# Reading a minibinder's interface with a Rhizophagus Myb-type protein

The surface our binder covers is a stretch of helices and loops, rich in aromatic and positively charged side chains, on an HTH myb-type domain-containing protein from Rhizophagus.

Target sequence: MPRASFNKDIDAIIVNTMKIFHHRSDCFDIISKKIPDRNKRQIVFRWRNTLDPRLCGDSLTLQEKNFIDNEIFVYLNCNKIINWRKIIENVERHFGRRHGDRKLKYYWFKVKKYQREITGVAKEPMFAPAFNNNPFKMHPIF

Starting binder, 76 residues in three helices: QSEDEAEQAAFEELLYDYYDAEEREFYAMLFREYFEFKRMVRNGVPLSEEDEEFFRFLRQMIELFLAEMKEEEEEQ

Predicted starting complex, target first:
């Protein structure tokens, strides 16, 4: 099903409703009824990554980056699925700052992509843009 | 090869329905990198330890994305 993006009017509904109902276990169900064209999980994600006033707006510090790198390294080397919420909680416990999981995911992805770009590995295909530029033949197979 | 292209197109179609524009751009880049690594492995290109780590990360991100889609379907 198509889903619309968030806008300031939708964000205001979420924030204002949370001001009143944050103490209730069904608060996101209440919000979801006010915004019927977004599902509850999309609303939860928007709150946790963008609207929650507890979120730190500042960039990750070097110490936070090093801590996050070590946390991710452990998951990957143990072949465990990365638990982003646990990493966020551990960062908050250790540094006193809460971040959204989007910030951590973007940080790590961009660092690794940049490292590959300066080694030239991703760059060299050069030139088979026709292979990469015409992938839009789709079979909607699930 | 052609199944990879179909799979990538299906993932990208889900993004138009699911996330805001910034999130769609992020996952589109992530999917592109993931399928690039799949092609490299299929063609016998060896991966460095750093590339193996990045490929594991990309795979896990896709698994988490698909798990989120499955959870949404179950709530419907």
């Amino acid at each position: 099903m198509p889903r619309a993006s968030f806008n300031k009017d939708i964000d205001a509904i979420i924030v204002n409703t949370m001001k009143i109902f944050h103490h209730r276990s069904d608060c996101f169900d209440i919000i979801s009824k006010k915004i019927p064209d977004r599902n509850k999980r999309q609303i939860v994600f928007r709150w946790r990554n963008t609207l929650d006033p507890r979120l730190c707006g500042d960039s990750l510090t070097l110490q936070e980056k090093n801590f996050i790198d070590n946390e991710i390294f452990v998951y990957l080397n143990c072949n465990k699925i990365i638990n982003w919420r646990k990493i966020i909680e551990n960062v908050e416990r250790h540094f006193g700052r809460r971040h959204g999981d989007r910030k951590l995911k973007y940080y790590w992805f961009k660092v690794k992509k940049y490292q590959r770009e300066i080694t030239g590995v991703a760059k060299e295909p050069m030139f088979a843009p026709a292979f990469n530029n015409n992938p839009f033949k789709m079979h909607p197979i699930f | 090869q052609s199944e990879d292209e179909a799979e990538q197109a299906a993932f990208e179609e889900l993004l138009y329905d699911y996330y805001d524009a910034e999130e769609r751009e992020f996952y589109a880049m992530l999917f592109r990198e993931y399928f690039e690594f799949k092609r490299m492995v299929r063609n016998g290109v060896p991966l460095s330890e750093e590339d193996e780590e990045f490929f594991r990360f990309l795979r896990q991100m896709i698994e988490l994305f698909l798990a989120e889609m499955k959870e949404e379907e179950e709530e419907q």

Every complex here is a computer model, and every binding outcome is a prediction drawn from it, not a measurement. Each round mutates the template, the best binder so far, and is judged against it. Mutations are always in the binder; target residues are marked as such.

## Round 1: F26M

F26, in helix 2, rests against target K105, Y106 and F109. Can methionine stand in for it?

Prediction: Affinity is expected to fall sharply, and no reliable complex emerges. A flexible chain probably cannot replace the ring's broad face.

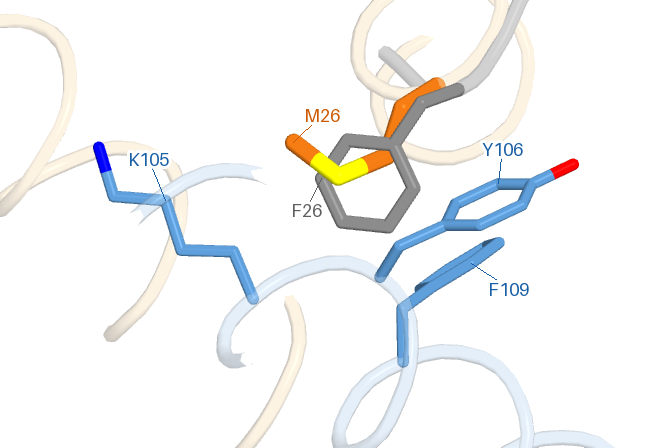
F26M beside target K105, Y106 and F109, with the old side chain gray, the new one orange and target residues blue. In every panel, a dashed line is a polar contact in that particular model; the description keeps to bonds found in a majority of the models.

## Round 2: D17S, L58N, L64F

D17 in helix 1 grazes target M1 and R3. In helix 3, L58 meets target F109 and L64 meets target I81. What happens when all three change?

Prediction: This is a far poorer predicted binder, with no dependable pose. Polar asparagine may suit F109 badly, but the mutations cannot be separated.

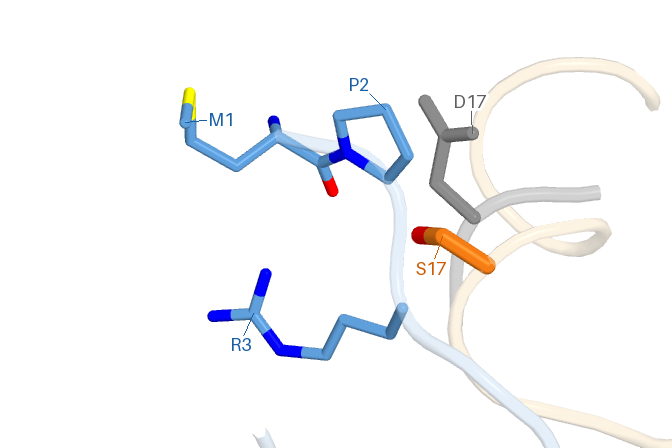
D17S, overlaid on the earlier pose, near target M1, P2 and R3.

## Round 3: F26R

How does arginine fare where F26 contacts target K105, Y106 and F109?

Prediction: A large loss of affinity is expected, and the binder's placement is uncertain. The ring is gone, and a positive charge near target K105 may add repulsion.

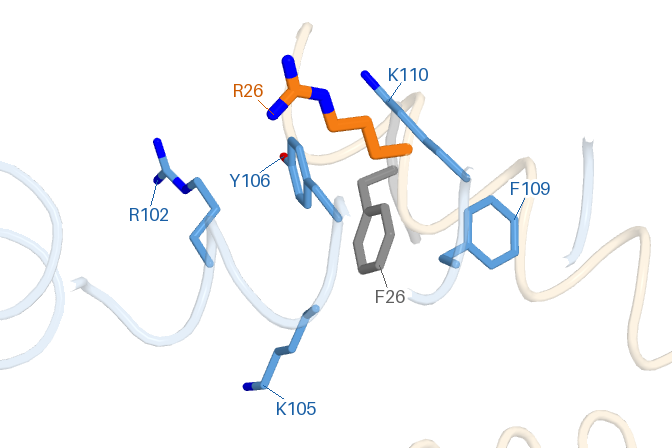
F26R, overlaid on the earlier pose, with target R102, K105, Y106 and F109.

## Round 4: E22V

E22, in helix 2, forms a salt bridge with target R102, and lies against target Y106 with a backbone hydrogen bond. What does valine do here?

Prediction: It is expected to reduce affinity. V22 merely touches R102, so losing the charge pair and the Y106 contacts is the likely cost.

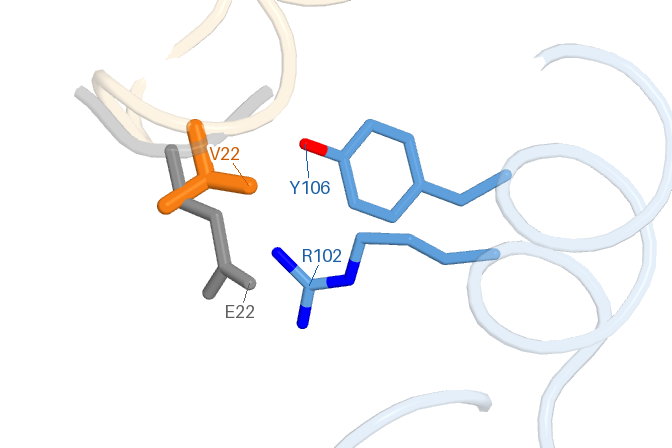
E22V with target R102 and Y106.

## Round 5: L30F, V45I, F54L

L30 in helix 2 touches target F109, loop residue V45 has no steady partner, and F54 in helix 3 spans target F109, K112 and R116. What follows from this hydrophobic reshuffle?

Prediction: The result is a poorer predicted binder. F30 adds target K105, but L54 keeps only F109, and binder D20 and E23 lose their salt bridges to target R102. Reduced coverage at 54 may contribute, though nothing isolates it.

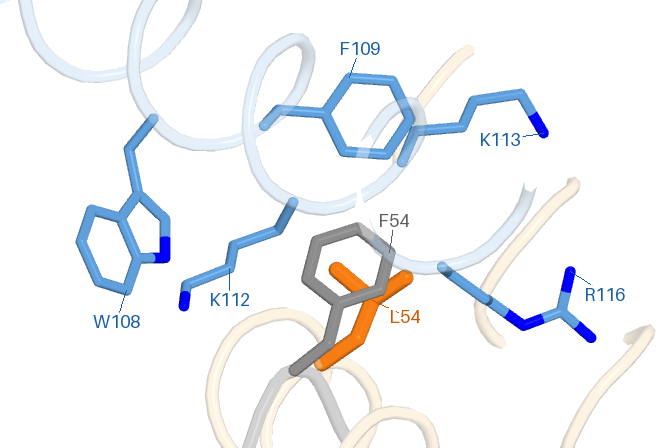
F54L with target W108, F109, K112, K113 and R116.

## Round 6: L14M

L14, in helix 1, makes no lasting target contact. Does methionine change anything?

Prediction: Expected affinity stays about level, and the template stands. M14 also finds no partner. Binder E72 loses its salt bridge to target R41, apparently at little cost.

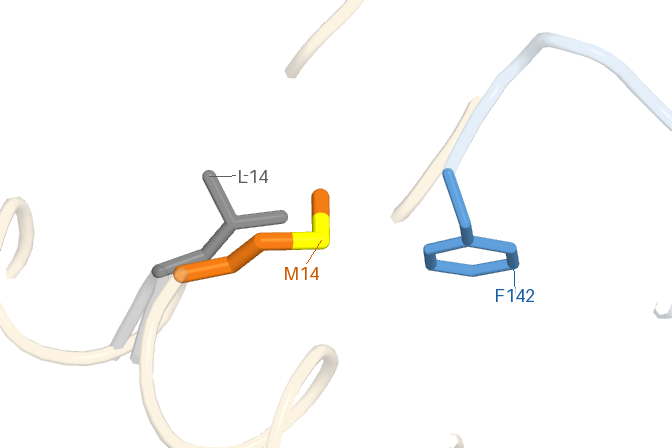
L14M near target F142, with the old binder overlaid on the new pose.

## Round 7: F37H, F57L, E63D

F37 in helix 2 leans on target R116. In helix 3, F57 nestles among target L76, I82, W84, W108 and F109, while E63 skims target I81. How do these replacements fare together?

Prediction: They are expected to reduce affinity greatly, leaving no trustworthy pose. Leucine may underfill the hydrophobic pocket around 57, but the other mutations could share responsibility.

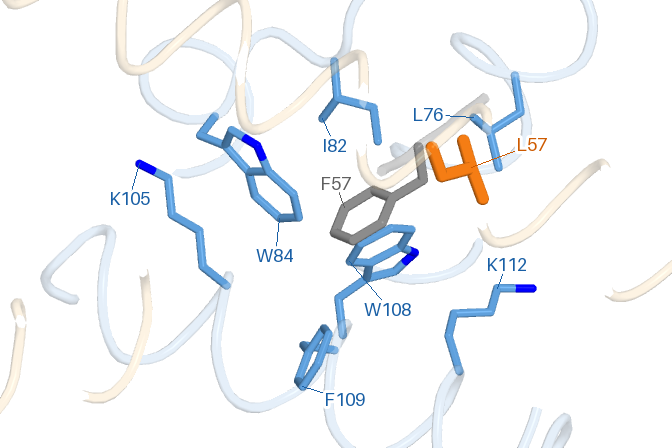
F57L among target L76, I82, W84, W108 and F109.

## Round 8: E33P

E33 lies against target F109 from within helix 2. What does proline bring?

Prediction: The variant is a much poorer predicted binder and cannot be placed reliably. Proline lacks the amide hydrogen a helix needs, so it probably distorts this contact-bearing segment.

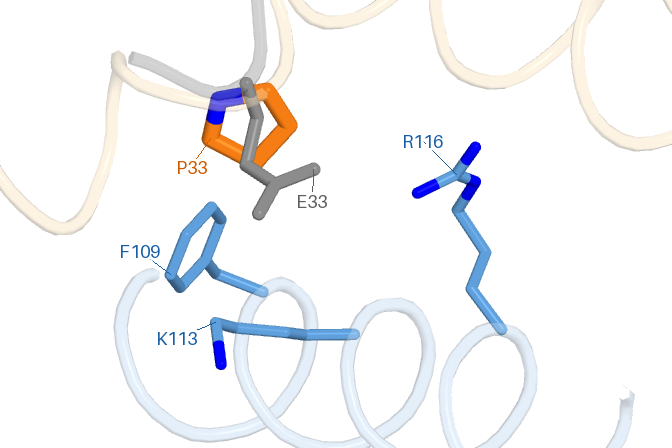
E33P, overlaid on the earlier pose, with target F109, K113 and R116.

## Round 9: A6G

A6, early in helix 1, has no steady target contact. Does its methyl group matter?

Prediction: Computed affinity hardly moves, so A6 stays. G6 likewise has no partner, which may explain the tolerance, and the bridge from binder E72 to target R41 again disappears.

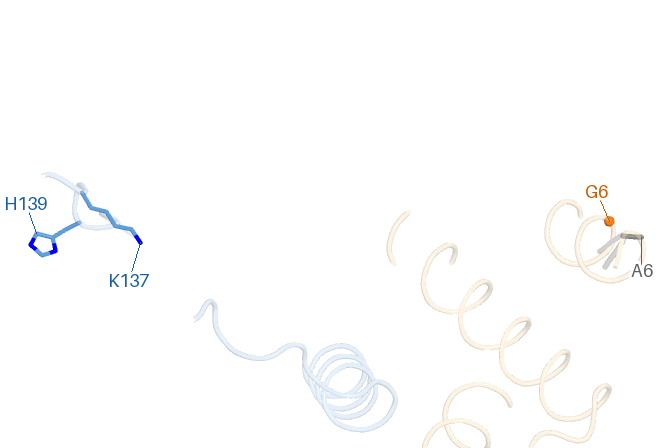
A6G with target K137 and H139.

## Round 10: L64N

L64 sits against target I81. What if it becomes polar asparagine, with no other mutation?

Prediction: Lower affinity is expected. N64 only brushes I81, and binder E23 leaves target F45. An amide is probably a poor partner for isoleucine's hydrocarbon.

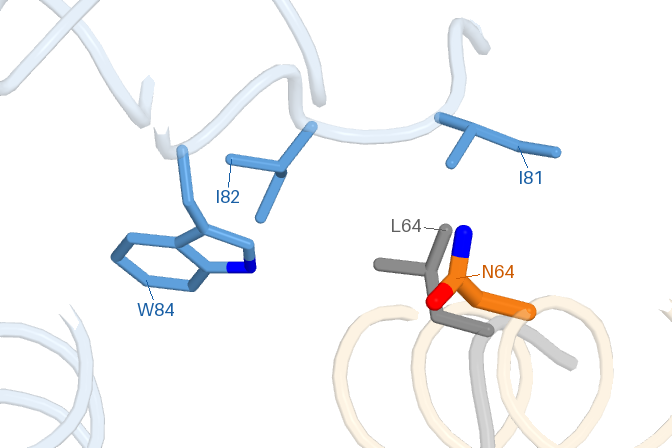
L64N with target I81, I82 and W84.

## Round 11: E53L

E53, in helix 3, touches target W108 and forms a salt bridge with target K112. What comes of trading its charge for leucine?

Prediction: The mutation is expected to enhance affinity, and it enters the template. L53 contacts target F73, L76 and N77 instead. Covering this largely hydrophobic patch seems to outweigh the lost bridge, even as binder F57 releases target I82 and binder L64 releases target I81.

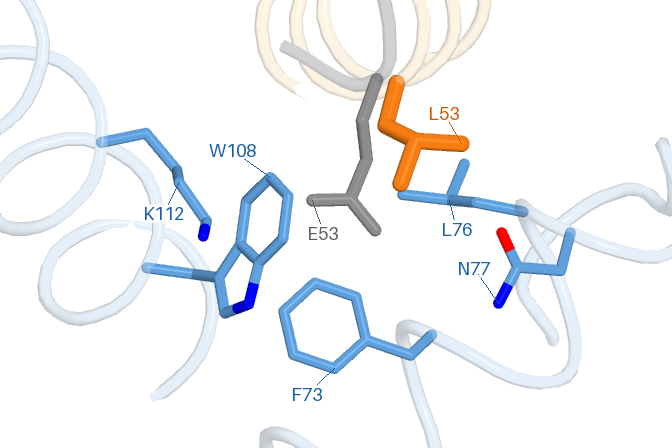
E53L with target F73, L76, N77, W108 and K112.

## Round 12: E72D

In the new template, E72, late in helix 3, hydrogen-bonds to the backbone of target R41. Does a shorter acid make a difference?

Prediction: Affinity is expected to stay much the same, and E72 remains. D72 touches R41 and forms a salt bridge with it, perhaps an even exchange.

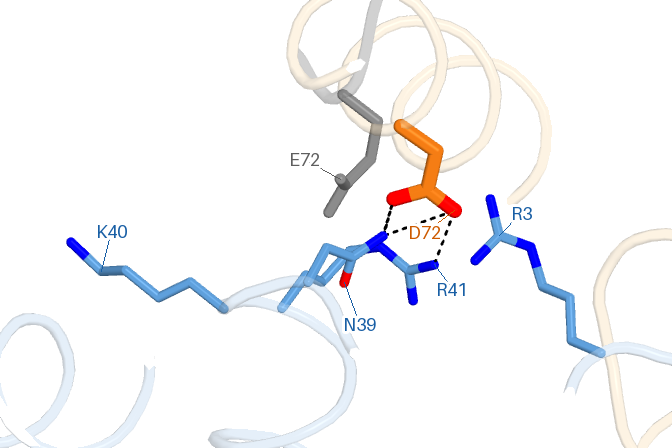
E72D with target N39, K40 and R41.

## Round 13: D20E, F35M, D51E

Loop residue D20 now has no steady target contact, nor does F35 in helix 2. D51 in helix 3 pairs with target R116. What do two longer acids and a methionine do?

Prediction: They give a better predicted binder, and all three join the template. E20 reaches target S5 and hydrogen-bonds to the backbone of target F6, while binder D17 gains a backbone hydrogen bond to target Q42. E51 keeps the bridge, and M35 has no partner. Extra reach at 20 is a plausible cause, but is not tested alone.

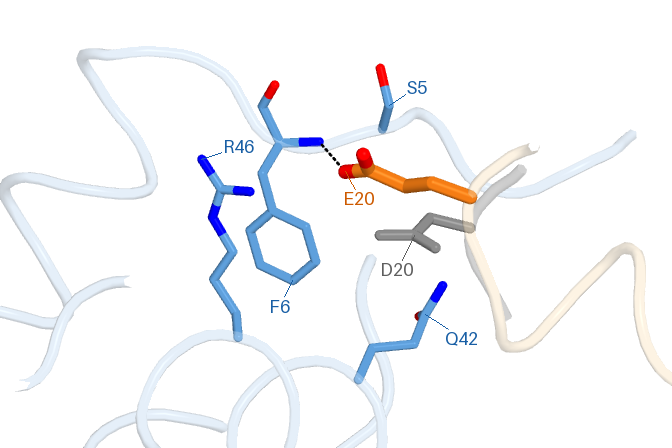
D20E with target S5, F6, Q42 and R46.

## Round 14: L30F, F54L, M61Q

L30 touches target F109, and F54 covers target F109, K112, K113 and R116. M61, in helix 3, meets target W84 and K105. How does this combination perform?

Prediction: It is expected to reduce affinity. F30 keeps F109, L54 touches only target W108 and K112, and Q61 loses K105. As in round 5, leucine covers less than F54, but its share of the loss is unknown.

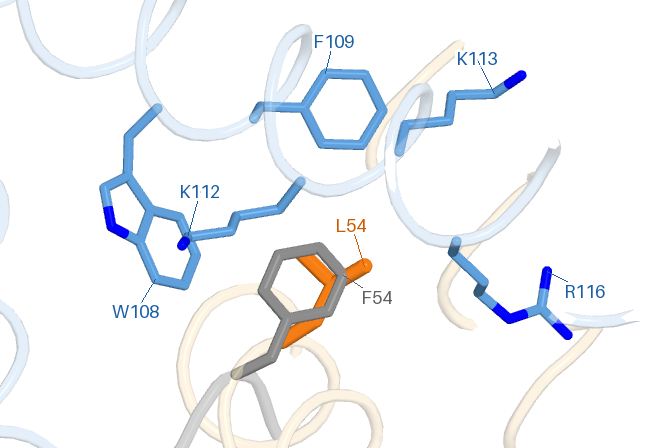
F54L with target W108, F109, K112, K113 and R116.

## Round 15: F26M

F26 still contacts target K105, Y106 and F109. How does methionine fare in the present template?

Prediction: It makes a poorer predicted binder, though less drastically than in round 1. M26 keeps Y106 and F109 but loses K105, and binder E20 lets go of target S5 and F6. Again, the ring seems to fit this surface better.

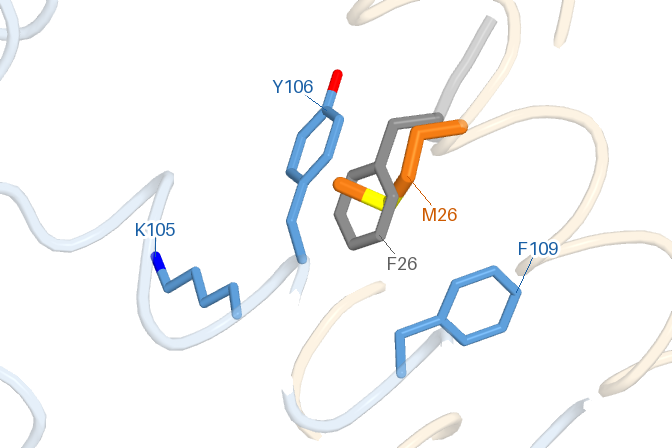
F26M with target K105, Y106 and F109.

## Round 16: E72D

E72 now lies against target N39 and R41, hydrogen-bonding to the latter's backbone. What does aspartate do in this setting?

Prediction: No clear change in affinity is expected, and the template is kept. D72 trades those contacts for a salt bridge with R41, suggesting that either acid serves.

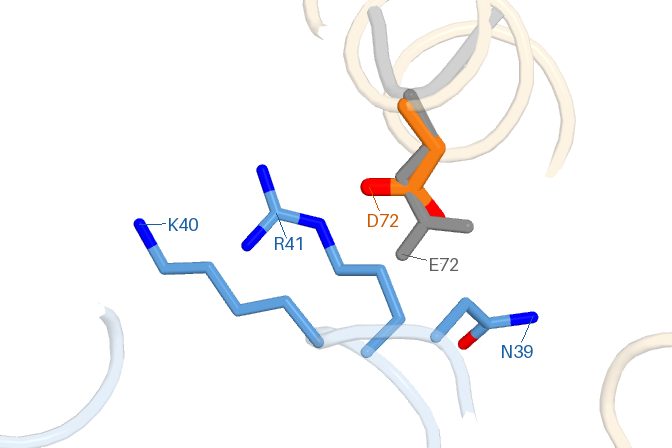
E72D with target N39, K40 and R41.

## Round 17: E49M

E49, in helix 3, has no lasting target contact. What might methionine do there?

Prediction: Modelled affinity is essentially unchanged, so E49 stays. M49 just grazes target N77, probably too lightly to matter, while contacts elsewhere are both gained and lost.

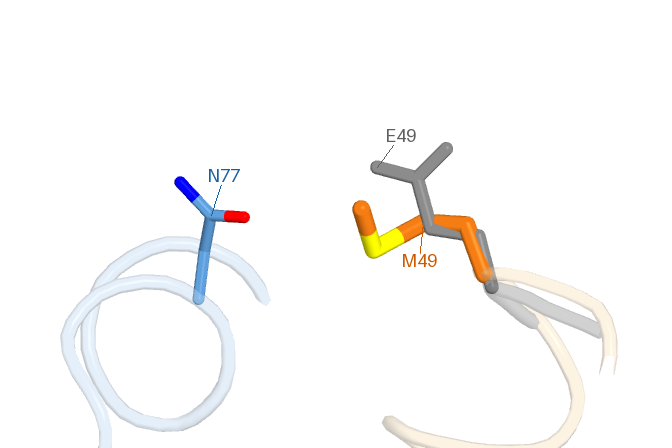
E49M with target N77.

## Round 18: E36Q

E36, in helix 2, forms a salt bridge with target R116. Does its charge matter?

Prediction: This is a comparable predicted binder and is not adopted. Q36 hydrogen-bonds to R116, which may be enough with binder E51 also nearby.

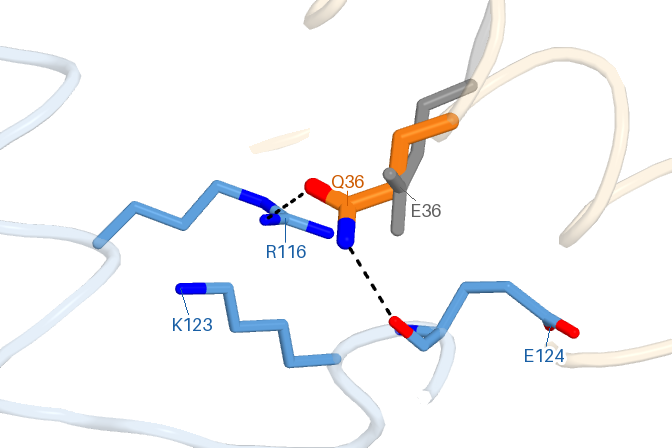
E36Q with target R116, K123 and E124.

## Round 19: E51H

E51 also forms a salt bridge with target R116. What happens with histidine?

Prediction: Expected affinity holds roughly steady, and the template is unchanged. H51 rests against R116 while binder E33 gains a bridge to it, possibly compensating.

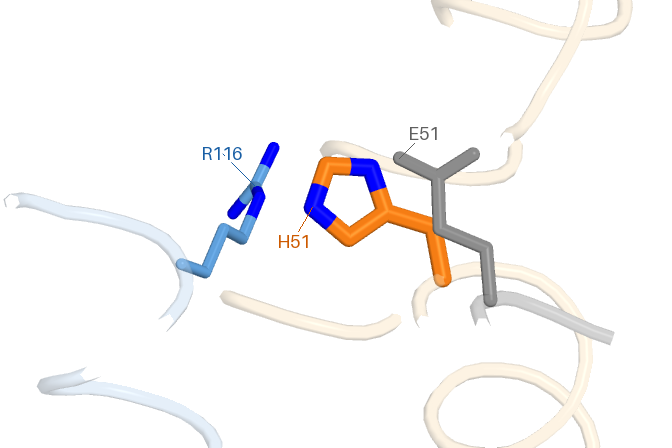
E51H with target R116.

## What does this target want from a binder?

The best design is the round 13 template, a better predicted binder than the start, with a confidently modelled interface. It carries D20E, F35M, D51E and E53L.

Final sequence: QSEDEAEQAAFEELLYDYYEAEEREFYAMLFREYMEFKRMVRNGVPLSEEEELFFRFLRQMIELFLAEMKEEEEEQ

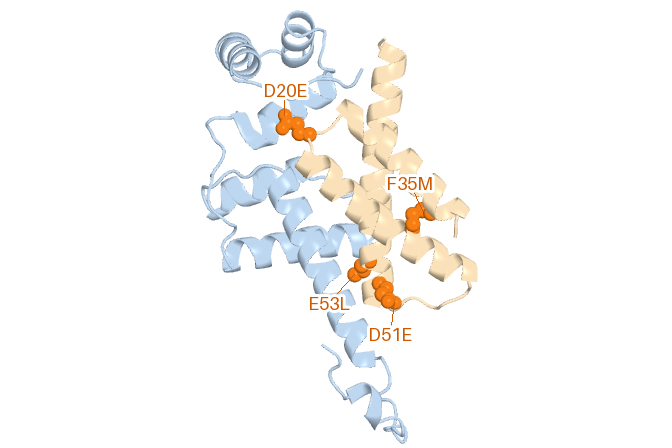
The final complex, with the target pale blue, the binder pale orange and side chains that differ from the start as orange spheres.

The predictions favor a hydrophobic center around target F109, formed by binder F26, M29, L30, F54, F57 and L58, with M61 against target W84. The case for an aromatic ring is clearest at 26; the evidence at 54 and 57 comes only from combined mutations. Leucine is preferred over glutamate at 53, facing target F73 and L76, and over asparagine at 64, although its contact with target I81 does not persist.

Around that center, the models favor acids facing the target's arginines. Binder E22 and E23 meet target R102, and E22 is worth keeping. Near target R116, either E36 or E51 can give up its charge individually, and near target R41 either acid suits position 72. Glutamate at 20, reaching target S5 and F6, belongs to a favorable combination.

The predictions argue against methionine or arginine at 26, valine at 22, proline at 33, asparagine at 64, and the tested combinations that shrink F54 or F57. The mutations tried away from the interface, at 6, 14 and 49, make little predicted difference.